# A nanobody against ribosomal protein bS6

## The starting design

The starting design was a nanobody placed across a helix and the neighbouring loops of bS6, a small ribosomal subunit protein from Actinomycetota. All structures and outcomes here are a model's predictions, and real binding may differ.

Target: MRPYEIVVILDAHLEEAAVQAVINRTGELLSASGGQLTRADKWGKRRLAYEIDHRSEGYYLLMEVSVEPDAVSELDRSLRLTEGVVRHKIVRMPEHSGARAARPRADEPALAGPEHTE

Starting nanobody: DVQLVESGGGLVQPGGSLRLSCAYSGSISSIYVMDWYRQAPGKERELVAGIQSSEFFPADSTNYADSVKGRFTISRDSAKNTVYLQMNSLKPEDTAVYYCNANVKRGGRVYSYWGQGTQVTVSS

Folding the sequences together gives this model.
């Protein structure tokens, strides 16, 4: 089992139930593969650092998961196929206890995913 | 729109092999997931194999139904706009119409496109 961080940018117009459905589906997929959804933070609407598909805002969702590498591909596939998910990025977390990728503040522009900057 | 044309089906004896091809057109850079499905008479359509490019691995990511793992291989040739399903060690239970499926995401919406299907018959 390896820890991963998933940053999901959702359509800013989604209802709360649709955001929660993404979290629930992720948890279901992880349970089926012996993994675990360890955290889900609804960060809410944020300005995008640059326009994505003619959008200037997105709803940010952070999830932390523990999965086998094979299940990462299945999770990636599920997010690609999910309505309302505009963008997502999966990053392997450092193995050291407590280490995490820094989170954008609510009032700051954010990039899609933690691995790249433009 | 994406248009899909399957080919390569046919009649084969148990233990034999076939390679299915799915030629696709339209905006290729927007295709997120390519799948092969199959439907046997009187049964529901089921996922056989899928392929997508991965940001996290140097090779394409693939997935397979348990019933075909080790026997079937999905691959793609982007230069030819074609996805392949290599089917080895065919069994009578592999008899079905095989469908190519392309999924495209734009602005958070998923658009799904299907070919007309190609028949695979494994005689028993």
């Amino acid at each position: 089992m390896r820890p991963y961080e998933i940053v999901v940018i959702l359509d800013a117009h989604l209802e709360e139930a649709a955001v929660q459905a993404v979290i629930n589906r992720t948890g279901e997929l992880l349970s089926a593969s012996g993994g675990q959804l360890t955290r889900a933070d609804k960060w809410g609407k944020r300005r995008l650092a640059y326009e994505i598909d003619h959008r200037s805002e997105g709803y940010y969702l952070l999830m932390e998961v523990s999965v086998e590498p094979d299940a990462v591909s299945e999770l990636d596939r599920s997010l690609r196929l999910t309505e309302g998910v505009v963008r997502h990025k999966i990053v392997r977390m450092p193995e050291h206890s407590g280490a995490r990728a820094a989170r954008p503040r609510a009032d700051e522009p954010a990039l899609a995913g933690p691995e790249h900057t433009e | 729109d994406v248009q899909l044309v399957e080919s390569g089906g046919g009649l084969v004896q148990p233990g034999g092999s076939l390679r299915l091809s799915c030629a696709y057109s339209g905006s290729i850079s927007s295709i997120y997931v390519m799948d092969w499905y199959r439907q046997a008479p009187g049964k529901e359509r089921e996922l056989v194999a899928g392929i997508q490019s991965s940001e996290f691995f140097p090779a394409d990511s693939t997935n397979y139904a348990d019933s075909v793992k080790g026997r079937f291989t999905i691959s793609r040739d982007s230069a030819k706009n074609t996805v392949y399903l290599q089917m080895n060690s065919l069994k009578p239970e592999d008899t079905a119409v095989y469908y190519c499926n392309a999924n495209v995401k734009r602005g958070g919406r998923v658009y799904s496109y299907w070919g007309q299907g190609t028949q695979v018959t494994v005689s028993s």

Residues are numbered sequentially along each chain, without an antibody scheme. CDR1 and CDR2 gathered around target R77 and R80 on the helix, and binder F56 reached I90 on a target strand. CDR3 covered target L81 and the loop after it. Every mutation was made in the nanobody, and each variant was compared with its parent, the best design up to that point.

## The CDR3 tip and the other binding loops

G107A added a methyl group to a CDR3 glycine whose backbone hydrogen-bonded to target D53 and R55. The variant ranked far worse, with no reliable placement on the target. The turn may need a backbone shape that glycine adopts more easily than alanine.

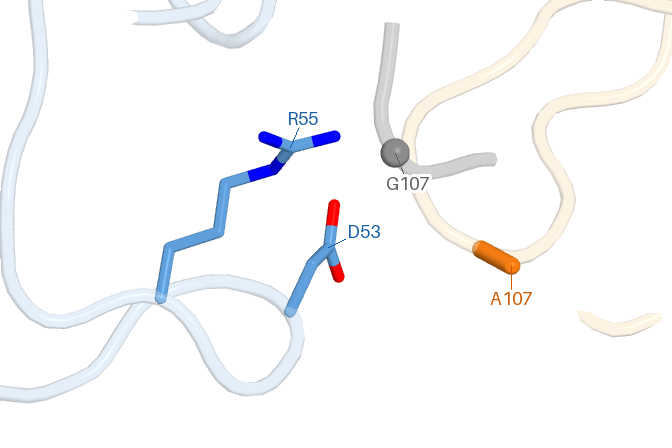
G107A on the parent's pose near target D53 and R55, with the old side chain gray, the new one orange and target residues blue. Only one of the repeated predictions is pictured each time, with dashes for its possible hydrogen bonds; the discussion ignores those that don't recur across predictions.

I31R/F56Y/V110L changed all three CDRs. I31 had no steady contact, F56 lay against target I90, and V110 rested on target L81 and E83, with a backbone hydrogen bond to the latter. This ranked far worse, and the model could not settle on a complex. Another arginine near an arginine-rich surface may have been unfavorable, though no mutation was isolated.

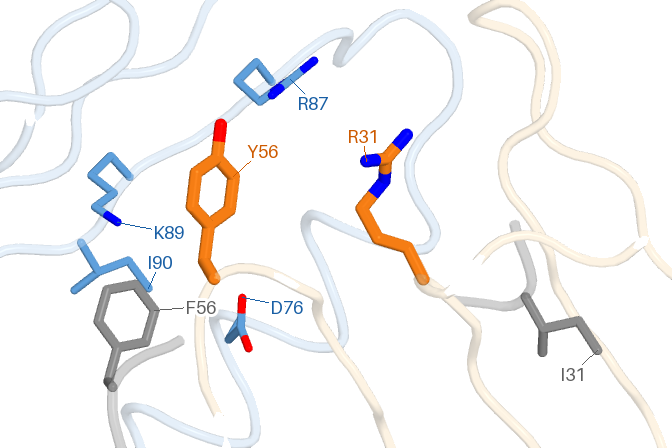
F56Y and I31R on the parent's pose, with target D76, R87, K89 and I90.

Y32D/V33L/N103L altered the cover over the helix: Y32 leaned on target R80 and made a backbone hydrogen bond with it, V33 touched R80 and L81, and N103 touched L81. It ranked far worse and had no dependable pose. Crowding by the leucines or loss of the aromatic ring could each be responsible.

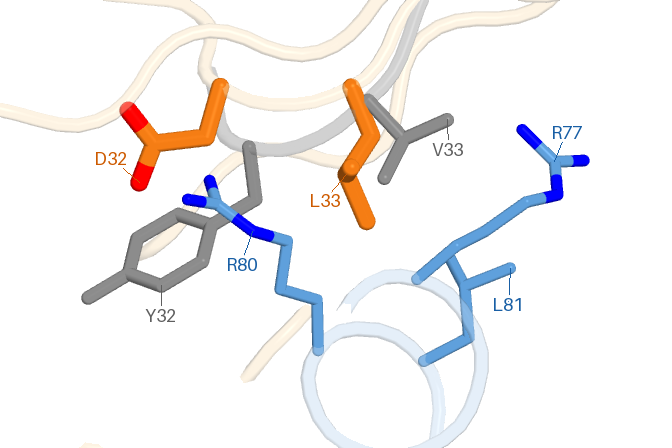
V33L and Y32D on the parent's pose, with target R77, R80 and L81.

In Q52G/E55D/V110L, Q52 had lain along target R77 and R80, E55 had grazed R80 and K89, and V110 had sat on L81 and E83. The result ranked far worse, its docking uncertain. Glycine presumably left the arginines less supported, although V110L, shared with an earlier variant, was also a suspect.

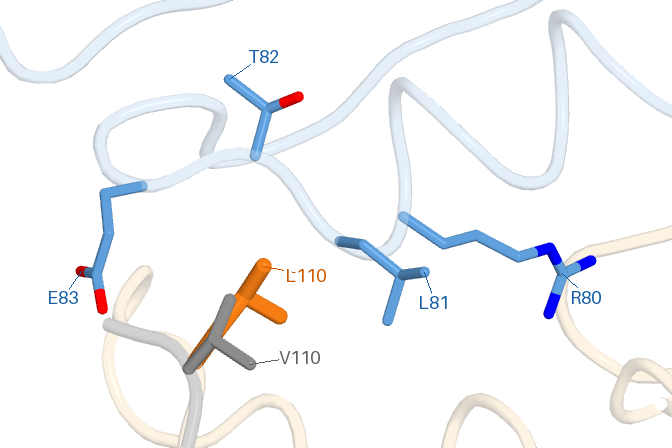
V110L on the parent's pose, with target R80, L81, T82 and E83.

S54V/G108V/R109Y replaced S54, which had no consistent contact, G108, which was hydrogen-bonded backbone to backbone with target G84, and R109, which brushed target E83. It ranked far worse, without a trustworthy complex. A branched valine may have distorted the CDR3 turn, but the other mutations could have contributed.

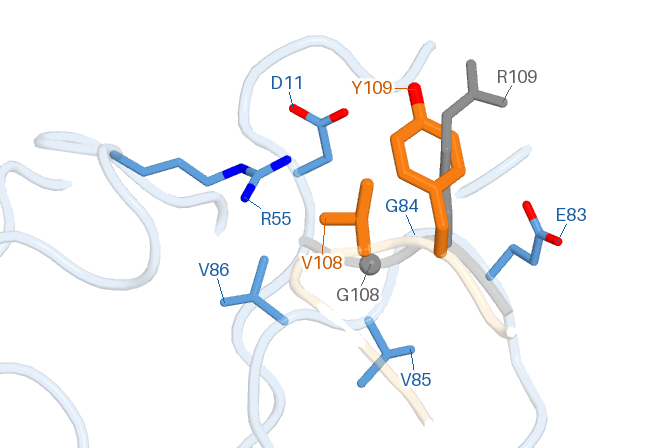
G108V and R109Y near target R55, E83, G84 and V85.

## Around target R80 and R77

Y32W enlarged the CDR1 aromatic that lay against target R80 and bonded to it through the backbone. This variant ranked better and became the parent. W32 kept the hydrogen bond but not the packing, while binder I31 now rested on R80. The gain may therefore have come from a resettling of the loop.

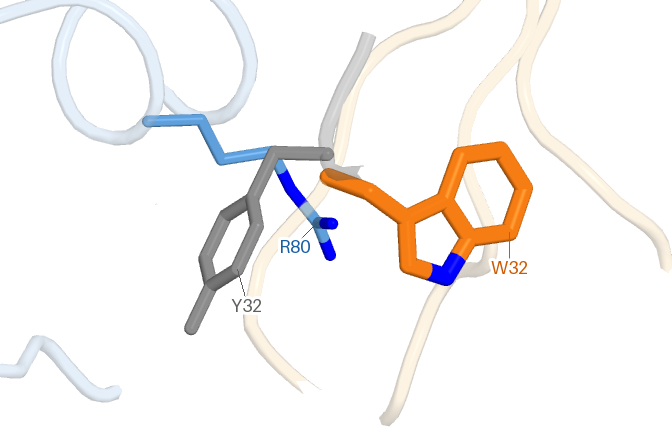
Y32W beside target R80.

S53D put an acid at a CDR2 position that made a backbone hydrogen bond with target R80. It ranked far worse, and no convincing pose emerged. Opposite charges would be expected to attract, and the contacts did not explain the result.

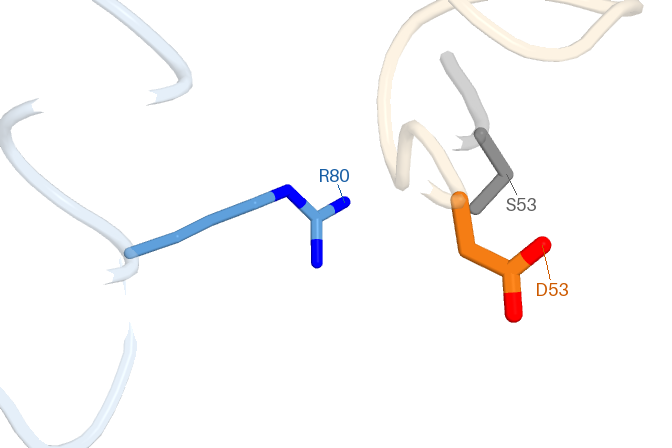
S53D beside target R80.

D35S removed the CDR1 carboxylate that formed a salt bridge with target R77. The variant ranked far worse and could not be placed with confidence. Serine is short and neutral, so the arginine probably lacked a charge partner.

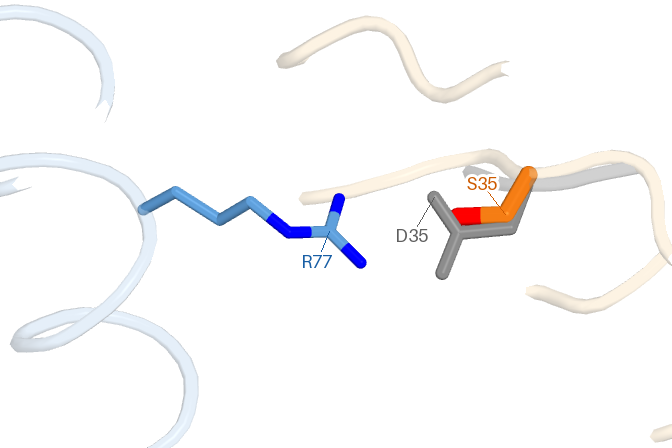
D35S on the parent's pose, with target R77.

## From the target's strands to its helix and loops

F56Y/G108R/V110E changed F56, now against target V72 and I90, along with G108, bonded to the backbone of target G84, and V110, on target L81 and E83. It ranked far worse, with the pose unresolved. Glutamate near E83 could be repelled and arginine could strain the glycine turn, but these effects were not separated.

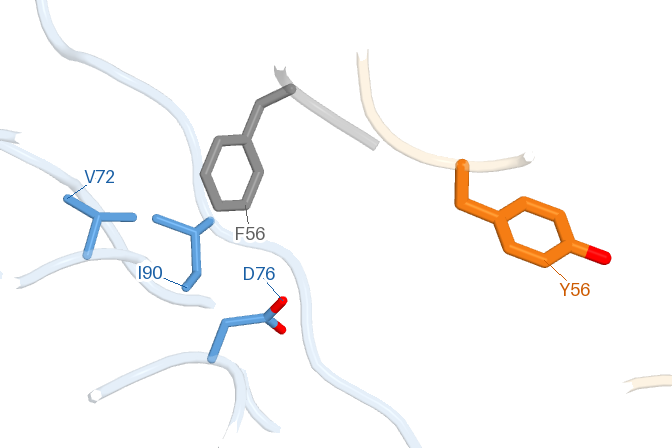
F56Y on the parent's pose, with target V72, D76 and I90.

I31N/G50Y/F56Y replaced I31, which touched target R80 and R87, G50, which hardly reached R77, and F56, on V72 and I90. The combination ranked worse. Y50 hydrogen-bonded to target S73 and E74 and lay on E74 and R77, and binder N63 also bonded to E74. Y56 spread over target D76, H88, K89 and I90, bonding to the H88 backbone. N31, however, only skimmed R80. The added contacts may not have made up for the lost isoleucine packing.

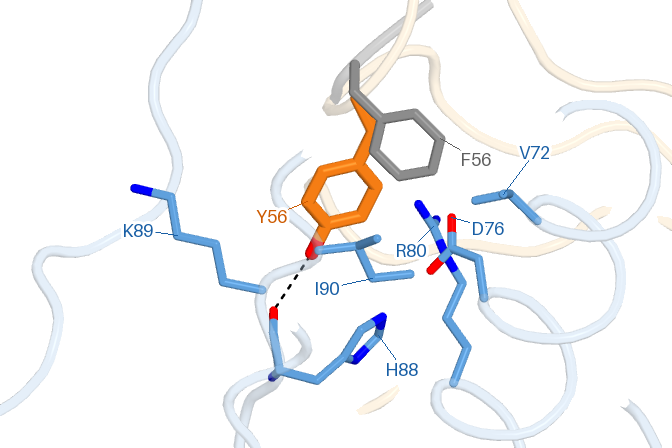
F56Y among target V72, D76, H88, K89 and I90.

D35F exchanged the salt-bridge partner of target R77 for an aromatic ring. This ranked far worse and yielded no credible complex. With both a small and a large neutral residue faring poorly here, the missing negative charge was the likeliest cause.

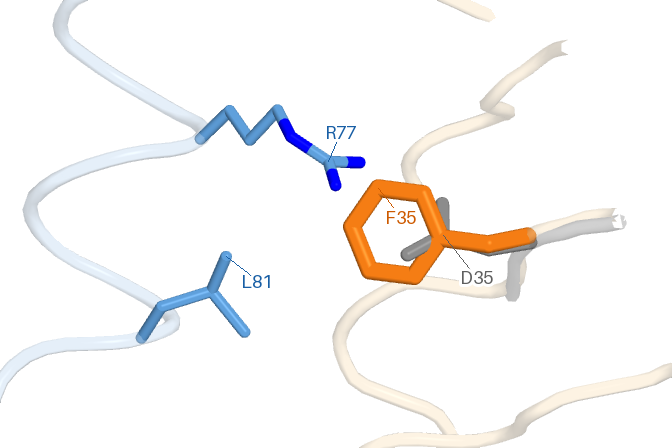
D35F on the parent's pose, with target R77 and L81.

K105R changed a CDR3 lysine that hydrogen-bonded to the backbones of target L79, R80, T82 and V85 and lay against R80 and V85. Although it kept the charge, the variant ranked far worse, with no secure pose. Lysine's compact ammonium group probably fitted among the carbonyls at the helix end, where a broad, flat guanidinium could not.

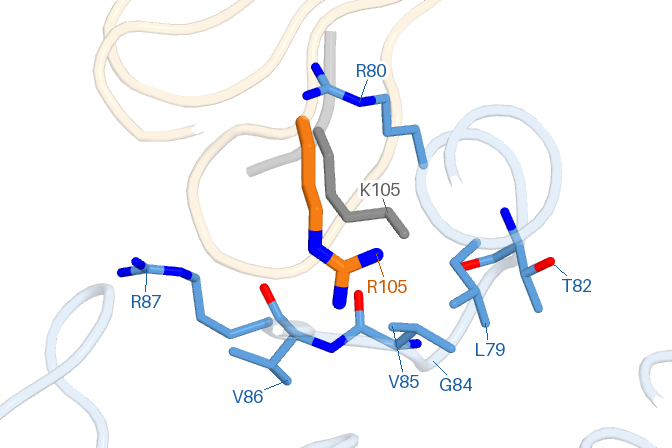
K105R on the parent's pose, with target L79, R80, T82 and V85.

## CDR2 and its neighbours along the helix

S53D/F56E/R106H altered S53, with its backbone hydrogen bond to target R80, F56, on target V72 and I90, and R106, which grazed the target's D53. It ranked better and was carried forward. Binder D53 kept the hydrogen bond and added a salt bridge to R80, and binder V33 gained contact with target R77. E56 only brushed target Y4 and V72, and H106 stayed marginal. Since S53D alone had ranked far worse, the gain depended on at least one accompanying mutation, perhaps by letting CDR2 shift or by making the nanobody less positive.

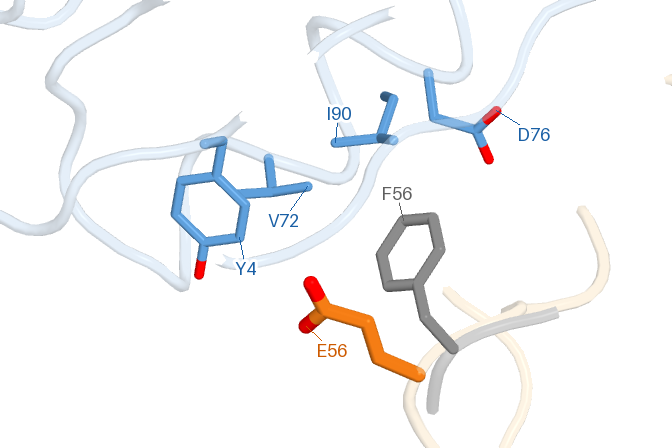
F56E near target Y4, V72, D76 and I90.

S30R/I31T/E56R replaced S30, lightly touching target R80 and H116, I31, resting on R80, and E56, at the fringe of Y4 and V72. The variant ranked far worse, and its position was poorly defined. Extra positive charge and a smaller, polar residue at 31 could both have disfavored the approach to R80.

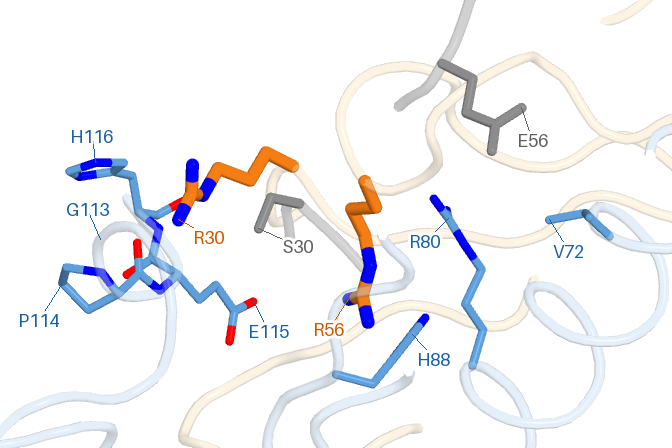
E56R and S30R on the parent's pose, with target V72, R80, H88 and H116.

S29R/D53S/G108W changed S29, which had no lasting contact, binder D53, salt-bridged to target R80, and G108, paired with the backbone of target G84. It ranked far worse, with no reliable docking. Serine at 53 had been workable in earlier parents, so the bulky tryptophan in the turn was a likelier reason for the lost pose, though unproven.

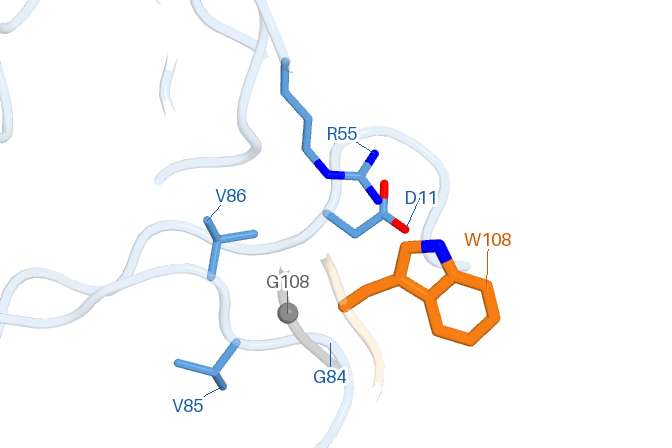
G108W near target R55, G84, V85 and V86.

S30K/Q52Y/E56W replaced the peripheral S30 and E56, near target R80 and V72 respectively, and Q52, which bonded to the target S73 backbone and lay along R77 and R80. This ranked far worse. Y52 kept those contacts and added packing and a hydrogen bond with target D76, W56 met target H88 and K89, and binder N63 engaged R77. But K30 brought positive charge close to R80, the salt bridge from binder D53 disappeared, and I31 and V33 lost contact with R80 and R77 respectively. These disruptions probably outweighed the additions.

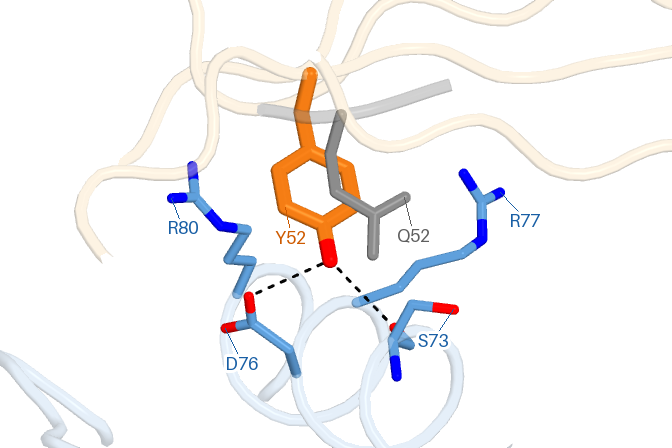
Q52Y with target S73, D76, R77 and R80.

S30T/Q52Y/D53E changed S30, at the edge of target R80 and H116, Q52, on S73, R77 and R80, and binder D53, the charge partner of R80. It ranked far worse. Y52 again reached target D76, T30 made no steady contact, and E53 kept the backbone hydrogen bond without the salt bridge. Binder I31 and W32 lost their contacts with R80, as did V33 with R77. Both Q52Y variants loosened CDR1's hold, suggesting that the ring displaced it, although Q52Y was never tested alone.

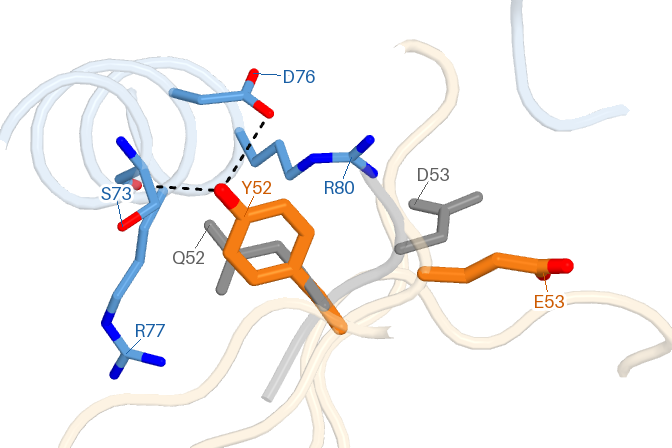
Q52Y and D53E with target S73, D76, R77 and R80.

## What the predictions favor

The best design carried Y32W/S53D/F56E/R106H. It ranked far better than the start and had a confidently predicted interface.

Final nanobody: DVQLVESGGGLVQPGGSLRLSCAYSGSISSIWVMDWYRQAPGKERELVAGIQDSEEFPADSTNYADSVKGRFTISRDSAKNTVYLQMNSLKPEDTAVYYCNANVKHGGRVYSYWGQGTQVTVSS

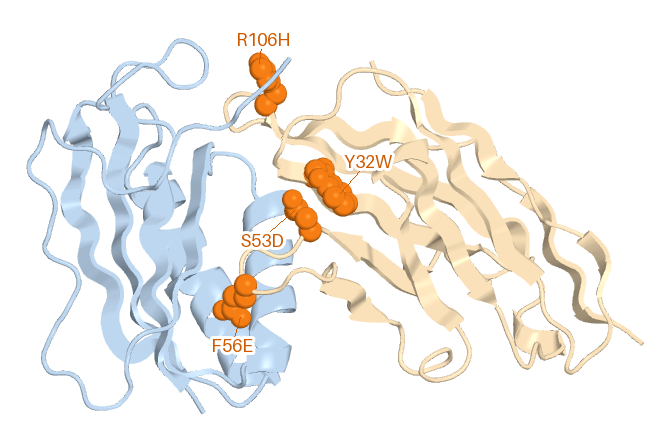
The whole final complex, with the target pale blue, the nanobody pale orange and side chains that differ from the start as orange spheres.

The predictions favor a binder built around target R77 and R80. R77 was best met by aspartate at binder position 35. R80 was surrounded by nonpolar I31 and V33, by Q52, and by backbone hydrogen bonds from positions 32 and 53. Tryptophan ranked above tyrosine at 32, while aspartate at 53 helped only as part of S53D/F56E/R106H.

In CDR3, the predictions favor lysine at 105 for the backbone at the helix end, and glycines at 107 and 108 against the target's loops. N103 and V110 covered target L81, though neither was changed alone.

The clearest things to avoid were a neutral residue at 35, arginine at 105 and even alanine at 107. Evidence from combined mutations also argued against side chains at 108, added positive charge near target R80, and bulky rings that gained new contacts while the hold on that arginine loosened.